# Designing a binder around W30 on a bacterial Hpt domain

W30 is the only tryptophan in this target, and it sits on a helix in the middle of the site, with A33 and M34 nearby. Hydrophobic patches like this lie beside charged residues, including E18, E19, R55 and R59, so a binder has to satisfy both kinds of surface.

The target is an Hpt domain-containing protein from *Paraburkholderia phenoliruptrix*. Hpt domains relay phosphoryl groups in bacterial signalling. The binder is a minibinder of 63 residues. In the starting model, its helix 1 runs along target residues such as Y12, A15 and E19, while its helix 2 covers W30, F26 and R59.

Everything here is computed, not measured: a model predicted the structures, and each mutation was judged by comparing the interface scores that came with them.

Target sequence: MNRSPEPFDRRYLHALVEEGLNLSAFLDGWCQAMCDDLNRLRELQREGDFAPVPRLLHRLSGALGLVGAHSLMEALRQGQAAASGQDGASIDLLAERIQTLIGQLQAVGDEHGAACHD

Starting binder, the first reference: MSPSERREARQGMIYIVKNYDFEGGEESRALYRPYYDIIKNSMSEEAFEELVEDARRVYEAEQ

The two are predicted to dock like this:
Amino acid sequence: MNRSPEPFDRRYLHALVEEGLNLSAFLDGWCQAMCDDLNRLRELQREGDFAPVPRLLHRLSGALGLVGAHSLMEALRQGQAAASGQDGASIDLLAERIQTLIGQLQAVGDEHGAACHD
Amino acid sequence: MSPSERREARQGMIYIVKNYDFEGGEESRALYRPYYDIIKNSMSEEAFEELVEDARRVYEAEQ
Repeated sequence: MNRSPEPFDRRYLHALVEEGLNLSAFLDGWCQAMCDDLNRLRELQREGDFAPVPRLLHRLSGALGLVGAHSLMEALRQGQAAASGQDGASIDLLAERIQTLIGQLQAVGDEHGAACHD
Repeated sequence: MSPSERREARQGMIYIVKNYDFEGGEESRALYRPYYDIIKNSMSEEAFEELVEDARRVYEAEQ
């Protein structure tokens, strides 16, 4: 098991709470929506249908911005030019990084929900 | 938590709301709808209304 597979900023998440966001509810929804997007991306690759992929990657980039994942946002934008869909390897690597981030943020959401009880 | 960190986090949410409510045609709204809904459902109605007002001010300042 990798110890630091994908960087994320806990202070950014706490800032969201300070701005009025229920972090547990937000991360549950965010993680579900991100999983749905990744599932759709993998389905498109399996079917060989690459026409919707650029819009899906653009949406993923915006969603990553919501949690302050700027490094991965940049990787997504740079990978767009290389990922033409010919072998899918760069898309697979990005999807793996996003999947790792989802797992990490789900754990944060679980911790925050538990911490709300005295 | 520094004021700049809070401002940056709020700006991320403002970006989604601005693109959904003010900048977008049908394509932009469809693109941002899942995350717009998540933000809306994750805060009080009053807090979300203030976020929308902030997004409107940002949009207007960009015009």

## A9F

What is the expected binding outcome of A9F, on binder helix 1? Probably diminished binding. In the reference, A9 packs on target residues Y12, A15 and L16. F9 keeps Y12 and A15 but loses L16, and nearby R6 gives up its contacts with E18. Phenylalanine is much larger than alanine, so the likely problem is a lack of room. The reference stays unchanged.

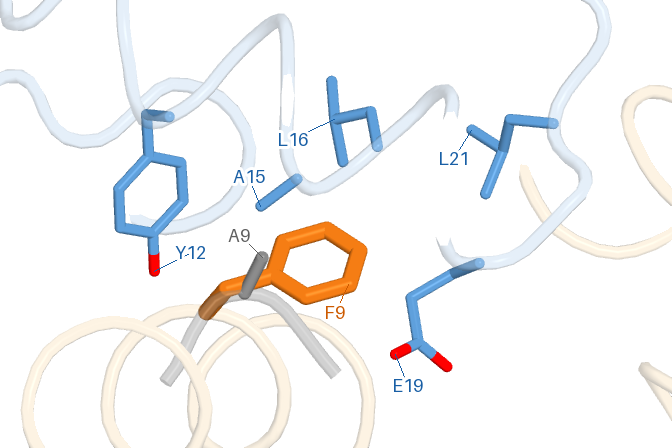
A9F close-up with the old side chain in gray, the new one in orange and target residues Y12, A15, L16, E19 and L21 in blue. Each close-up shows one of several predicted models, with close polar atoms joined by dashes; the text follows the consensus of the predictions, so the two can differ.

## L31F

Answer with up, down, or flat: how does L31F, on binder helix 2, affect binding? Down, according to the prediction. L31 packs on the target's H58 and R59, whereas F31 keeps only R59. The bulkier, flat aromatic ring seems a poorer match than leucine here. The reference keeps L31.

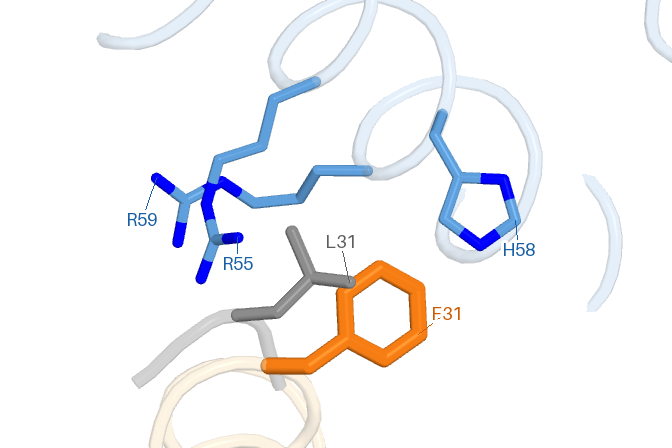
L31F beside target residues R55, H58 and R59.

## R10M/S42Y/M43E

Does R10M/S42Y/M43E push the affinity of the binder up or down? Sharply down, the model suggests. R10 forms a salt bridge with the target's E19, S42 bonds to N22 and F26, and M43 packs on G20 and L21. The model can't place any of the three replacements with confidence, so the new contacts explain little. With three mutations made together, the blame can't be assigned to one. The reference is kept.

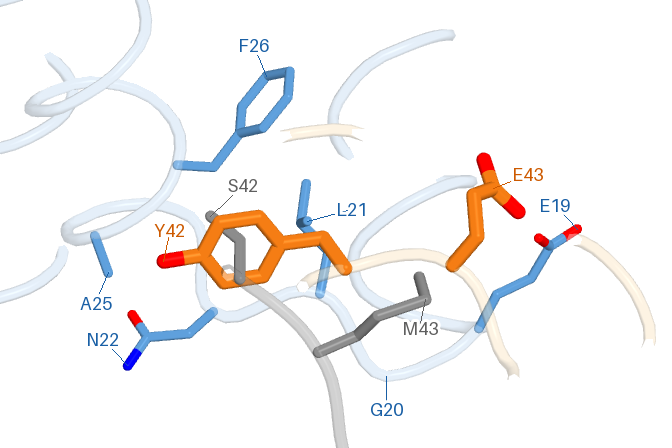
S42Y and M43E near target residues E19, G20, L21, N22, A25 and F26.

## I16V/P34A/I39Y

What is the expected binding outcome of I16V/P34A/I39Y? Probably diminished binding. I16 and I39 both pack on the target's L66, and P34 packs on R59. V16 makes only marginal contact with L66, Y39 turns to L21 and F26 instead, and A34 has no lasting contact. Thinner hydrophobic cover over L66 may contribute, but the candidate doesn't separate the three effects. The reference carries on as before.

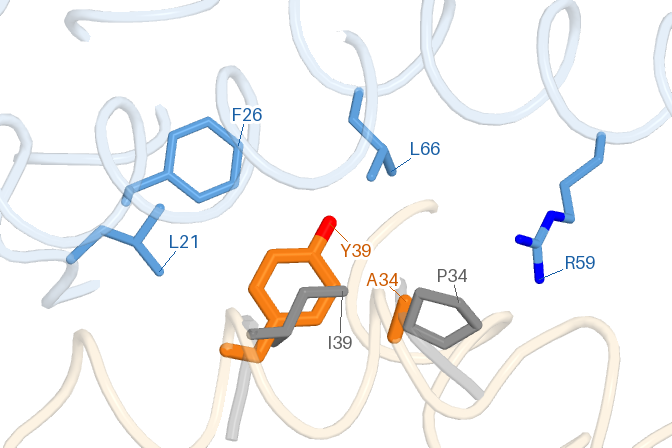
I39Y and P34A near target residues L21, F26, R59 and L66.

## E5D/E8K/G12A

Up, down, or flat: how does E5D/E8K/G12A, all on binder helix 1, affect binding? Down, by the model's estimate. E5 starts in a salt bridge with the target's R11. D5 no longer makes it and sits near D9, another negative charge, which may be unfavorable. K8 keeps the backbone hydrogen bond to Y12, and A12 gains packing on L66. Which mutation costs most remains open, and none is carried forward.

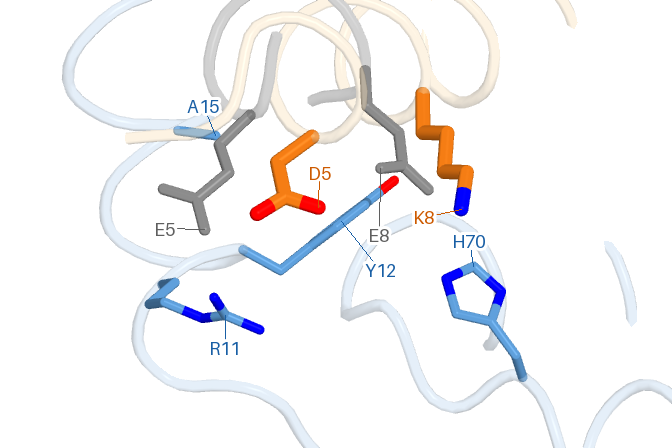
E5D and E8K near target residues R11, Y12, A15 and H70.

## R6Q/E27V/I38M

Would R6Q/E27V/I38M push the affinity up or down? Down, and by a large predicted margin. In the reference, R6 pairs with the target's E19 and bonds to the backbone of E18, I38 packs on F26 and G29, and E27 lies at the edge of R55. None of the new side chains gets a confident position. Replacing R6 with Q does remove a positive charge facing two glutamates, though its share of the loss is unknown. The reference stands.

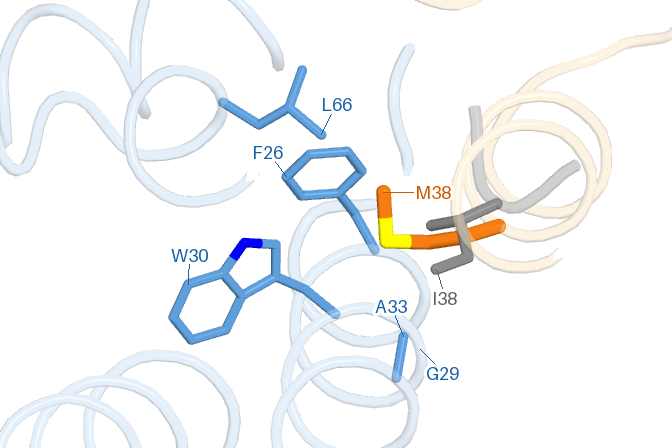
I38M near target residues F26, G29, W30, A33 and L66.

## I38V

What is the expected binding outcome of I38V, on binder helix 2? Probably improved binding. V38 keeps the packing on the target's F26 and G29 and adds W30. Next to it, Y35 gains a hydrogen bond to the backbone of A33. Some contacts disappear too: L31 leaves H58 and S42 leaves L21. Valine is slightly smaller than isoleucine and just as greasy, which may suit this spot better. I38V becomes part of the reference.

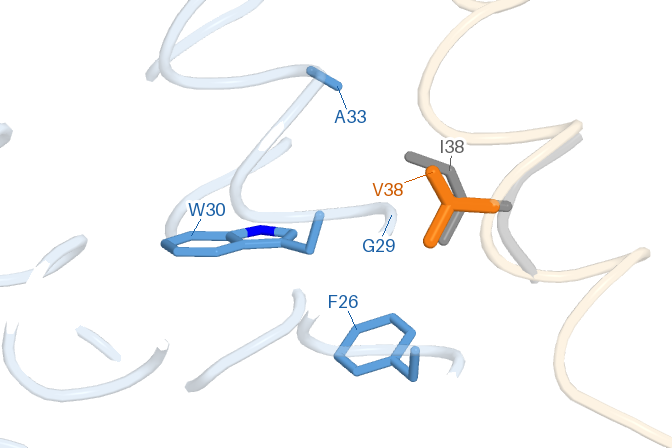
I38V near target residues F26, G29, W30 and A33.

## E5L/R7E/N19G

Answer with up, down, or flat: how does E5L/R7E/N19G affect binding? Up, the model predicts. L5 trades the salt bridge with the target's R11 for packing against the same residue. Positions 7 and 19 have no steady target contact before or after. Elsewhere, R6 now packs on A15, L31 regains H58, and the backbone of E27 bonds to R55. L5 is the only new side chain that touches the target, but that doesn't prove it is responsible. All three mutations join I38V in the reference.

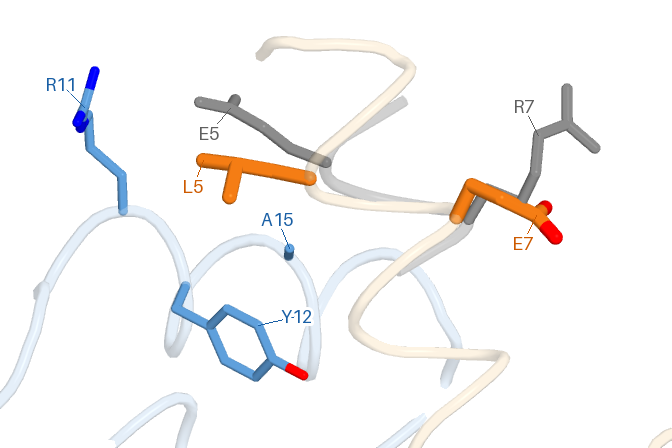
E5L and R7E near target residues R11, Y12 and A15.

## Y35R

Does Y35R, on binder helix 2, push the affinity up or down? Down, it appears from the model. Y35 packs on a broad surface made by the target's W30, A33, M34, R59, A63 and L66, with hydrogen bonds to D37 and to the backbones of A33 and M34. R35 keeps only A63 and L66 and adds G62. A charged, non-aromatic chain is probably a weak substitute on this largely hydrophobic surface. Y35 remains in the reference.

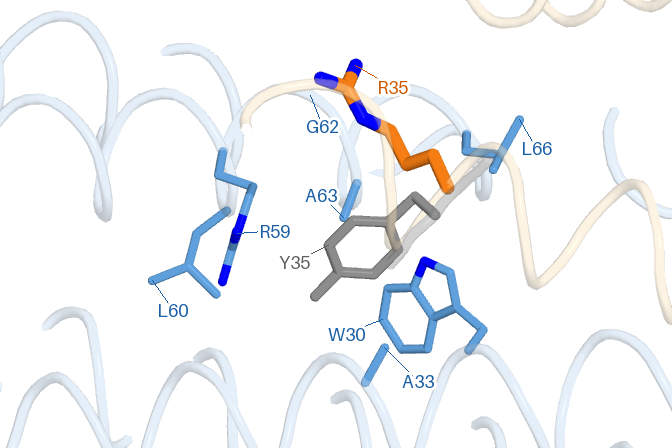
Y35R near target residues W30, A33, R59, L60, G62, A63 and L66.

## A9L

What is the expected binding outcome of A9L? Probably diminished binding. L9 holds on to the target's A15 and L16 and reaches E19 and L66, but it drops Y12. R6 also loses its salt bridge with E18 and its packing on E19. As with phenylalanine at this position, the larger side chain may crowd its surroundings, even though it finds new contacts. The reference keeps A9.

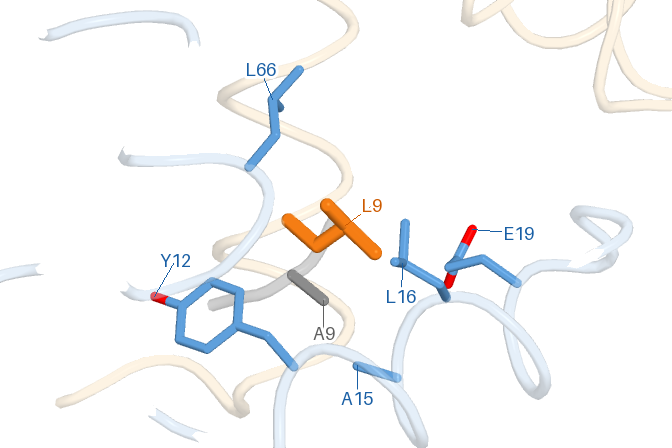
A9L near target residues Y12, A15, L16, E19 and L66.

## S42A

Up, down, or flat: how does S42A, near the end of binder helix 2, affect binding? Flat, as far as the model can tell. A42 retains the packing on the target's A25 and F26 and the backbone-to-backbone hydrogen bond with N22. Only the serine side chain's bond to the backbone of F26 goes, and that bond seems to add little. S42 stays in the reference.

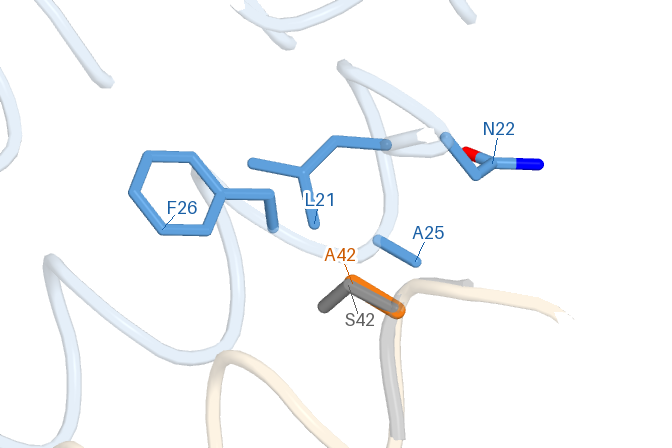
S42A near target residues L21, N22, A25 and F26.

## Y35W

Would Y35W push the affinity up or down? Down, with a large predicted loss. W35 packs on every target residue that Y35 did: W30, A33, M34, R59, A63 and L66. What vanishes is the hydrogen bonding to D37 and to the backbones of A33 and M34. Losing those polar contacts is a plausible cause, and R35 lacked them too. The contacts don't explain why tryptophan fares worse than arginine. The reference holds on to Y35.

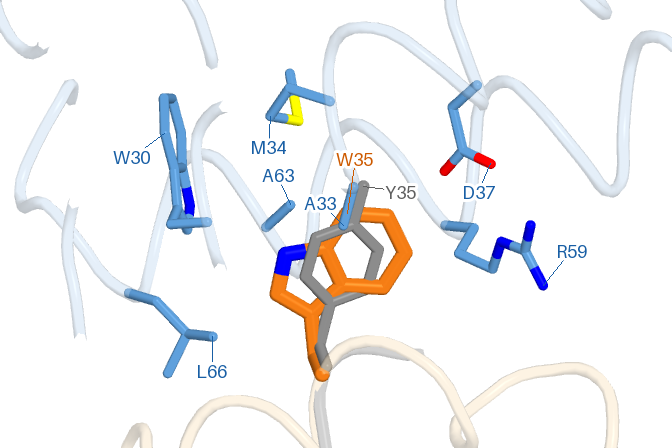
Y35W near target residues W30, A33, M34, D37, R59, A63 and L66.

## P34I

What is the expected binding outcome of P34I, on binder helix 2? Probably diminished binding. P34 packs on the target's R59, while I34 packs on A33 instead. Farther away, M1 loses R11 and E18, and the backbone of E27 loses its bond to R55. Isoleucine is bulkier than proline, and the change may disturb more than its own position. P34 is retained.

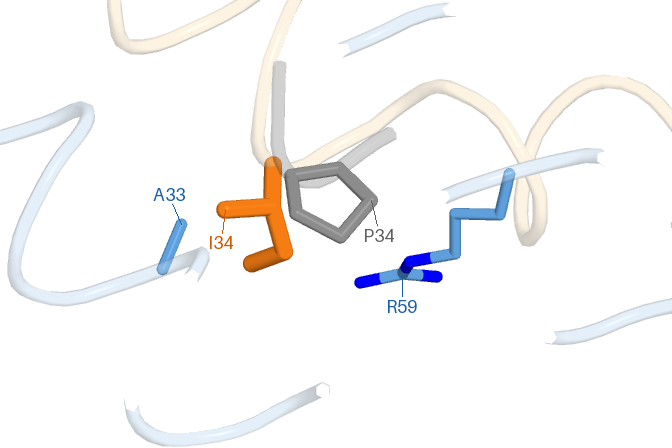
P34I near target residues A33 and R59.

## G12V/M13F/L31R

Answer with up, down, or flat: how does G12V/M13F/L31R affect binding? Down, and steeply in the prediction. V12 gains packing on the target's G65 and L66, and F13 keeps L16, L21 and L66. R31, however, loses leucine's packing on H58 and R59 and lies near R55, a like charge. That repulsion is a reasonable suspect, though the mutations weren't tested separately. None enters the reference.

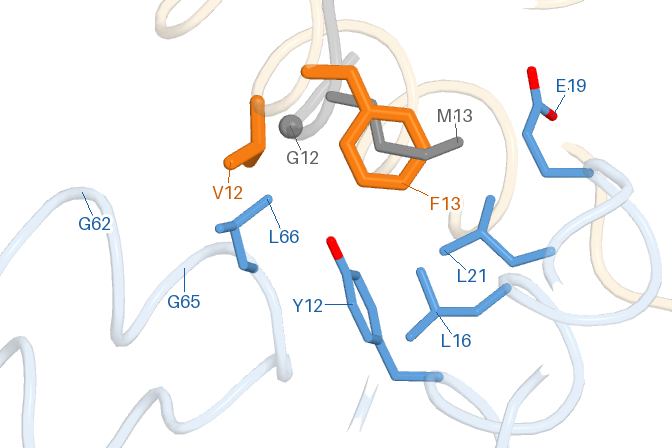
M13F and G12V near target residues Y12, L16, E19, L21, G62, G65 and L66.

## A47N

Does A47N, on binder helix 3, push the affinity up or down? Neither direction, it seems from the model. A47 has no steady contact with the target, and N47 only grazes G20. So slight a contact would be expected to matter little. The reference keeps A47.

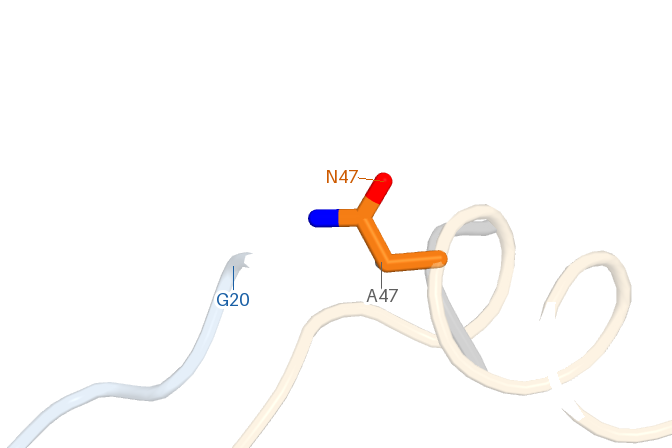
A47N near target residue G20.

## R57K

What is the expected binding outcome of R57K, also on binder helix 3? Probably unchanged binding. Neither R57 nor K57 has a steady contact with the target, and the positive charge is preserved. R57 stays in the reference.

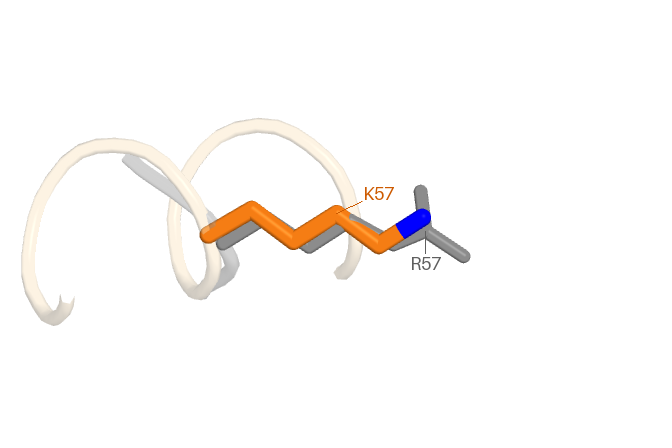
R57K, with no target residue close enough to be drawn.

## E27R

Up, down, or flat: how does E27R, on binder helix 2, affect binding? Flat, the model suggests. E27 forms a salt bridge with the target's R55, and its backbone bonds to the same residue. R27 keeps the backbone bond and packs on R55, but puts two positive charges close together. The retained bond and new packing may offset the lost salt bridge. The reference keeps E27.

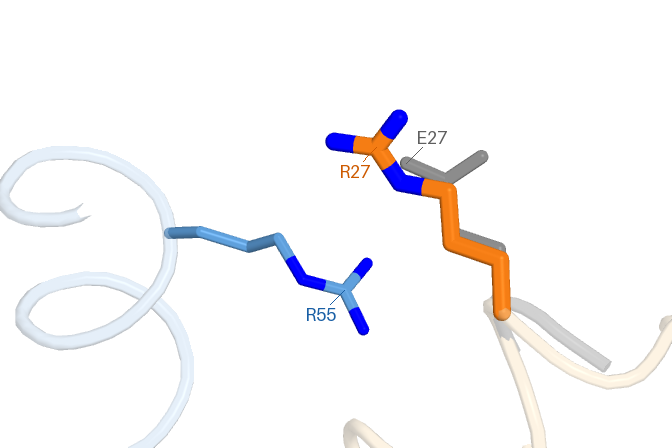
E27R near target residue R55.

## The best design

The overall best is the starting binder with E5L/R7E/N19G and I38V. It is predicted to be far better than the start, with a confidently modelled interface.

Final binder sequence: MSPSLREEARQGMIYIVKGYDFEGGEESRALYRPYYDVIKNSMSEEAFEELVEDARRVYEAEQ

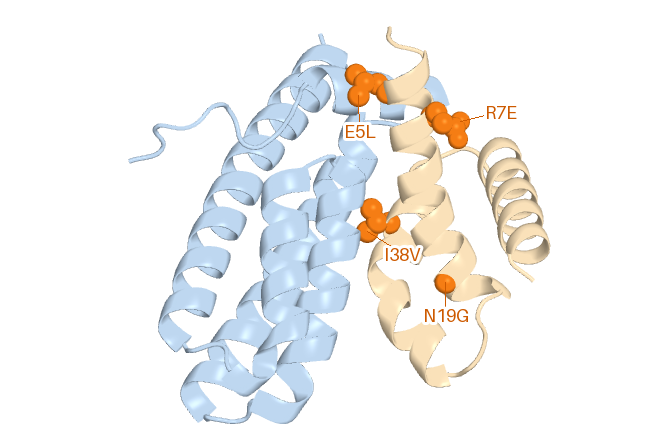
The whole final complex, with the target in pale blue, the binder in pale orange and the side chains that differ from the start as orange spheres.

## What this target wants from a binder

The predictions favor a tyrosine at binder position 35. It combines broad packing around the target's W30 with hydrogen bonds to D37 and to the backbones of A33 and M34. Arginine gives up both features in large part, and tryptophan keeps the packing alone; both are predicted to be worse.

Beside it, position 38 favors a compact hydrophobic side chain, with valine ahead of isoleucine against F26, G29 and W30. Methionine appeared only in a poor combination, so its own effect is unclear. Position 31 favors leucine over phenylalanine near H58 and R59, and arginine is a doubtful choice so close to R55. Proline at 34 is preferred to isoleucine, while alanine there was tested only alongside other changes.

On helix 1, position 9 favors small alanine, since both larger hydrophobic replacements are predicted to weaken binding. Leucine at position 5 is compatible with the best design, but its own benefit isn't isolated. R6 and R10 suit the negative charges of E18 and E19, and keeping them is sensible, although each was replaced only in combination. The same caution applies to I16 and I39, which cover L66.

Some positions look tolerant: S42 accepts alanine, E27 accepts arginine, and A47 and R57 can change with little predicted effect. What the predictions advise against is adding bulk at position 9, or giving up the polar contacts of Y35 to get a larger ring.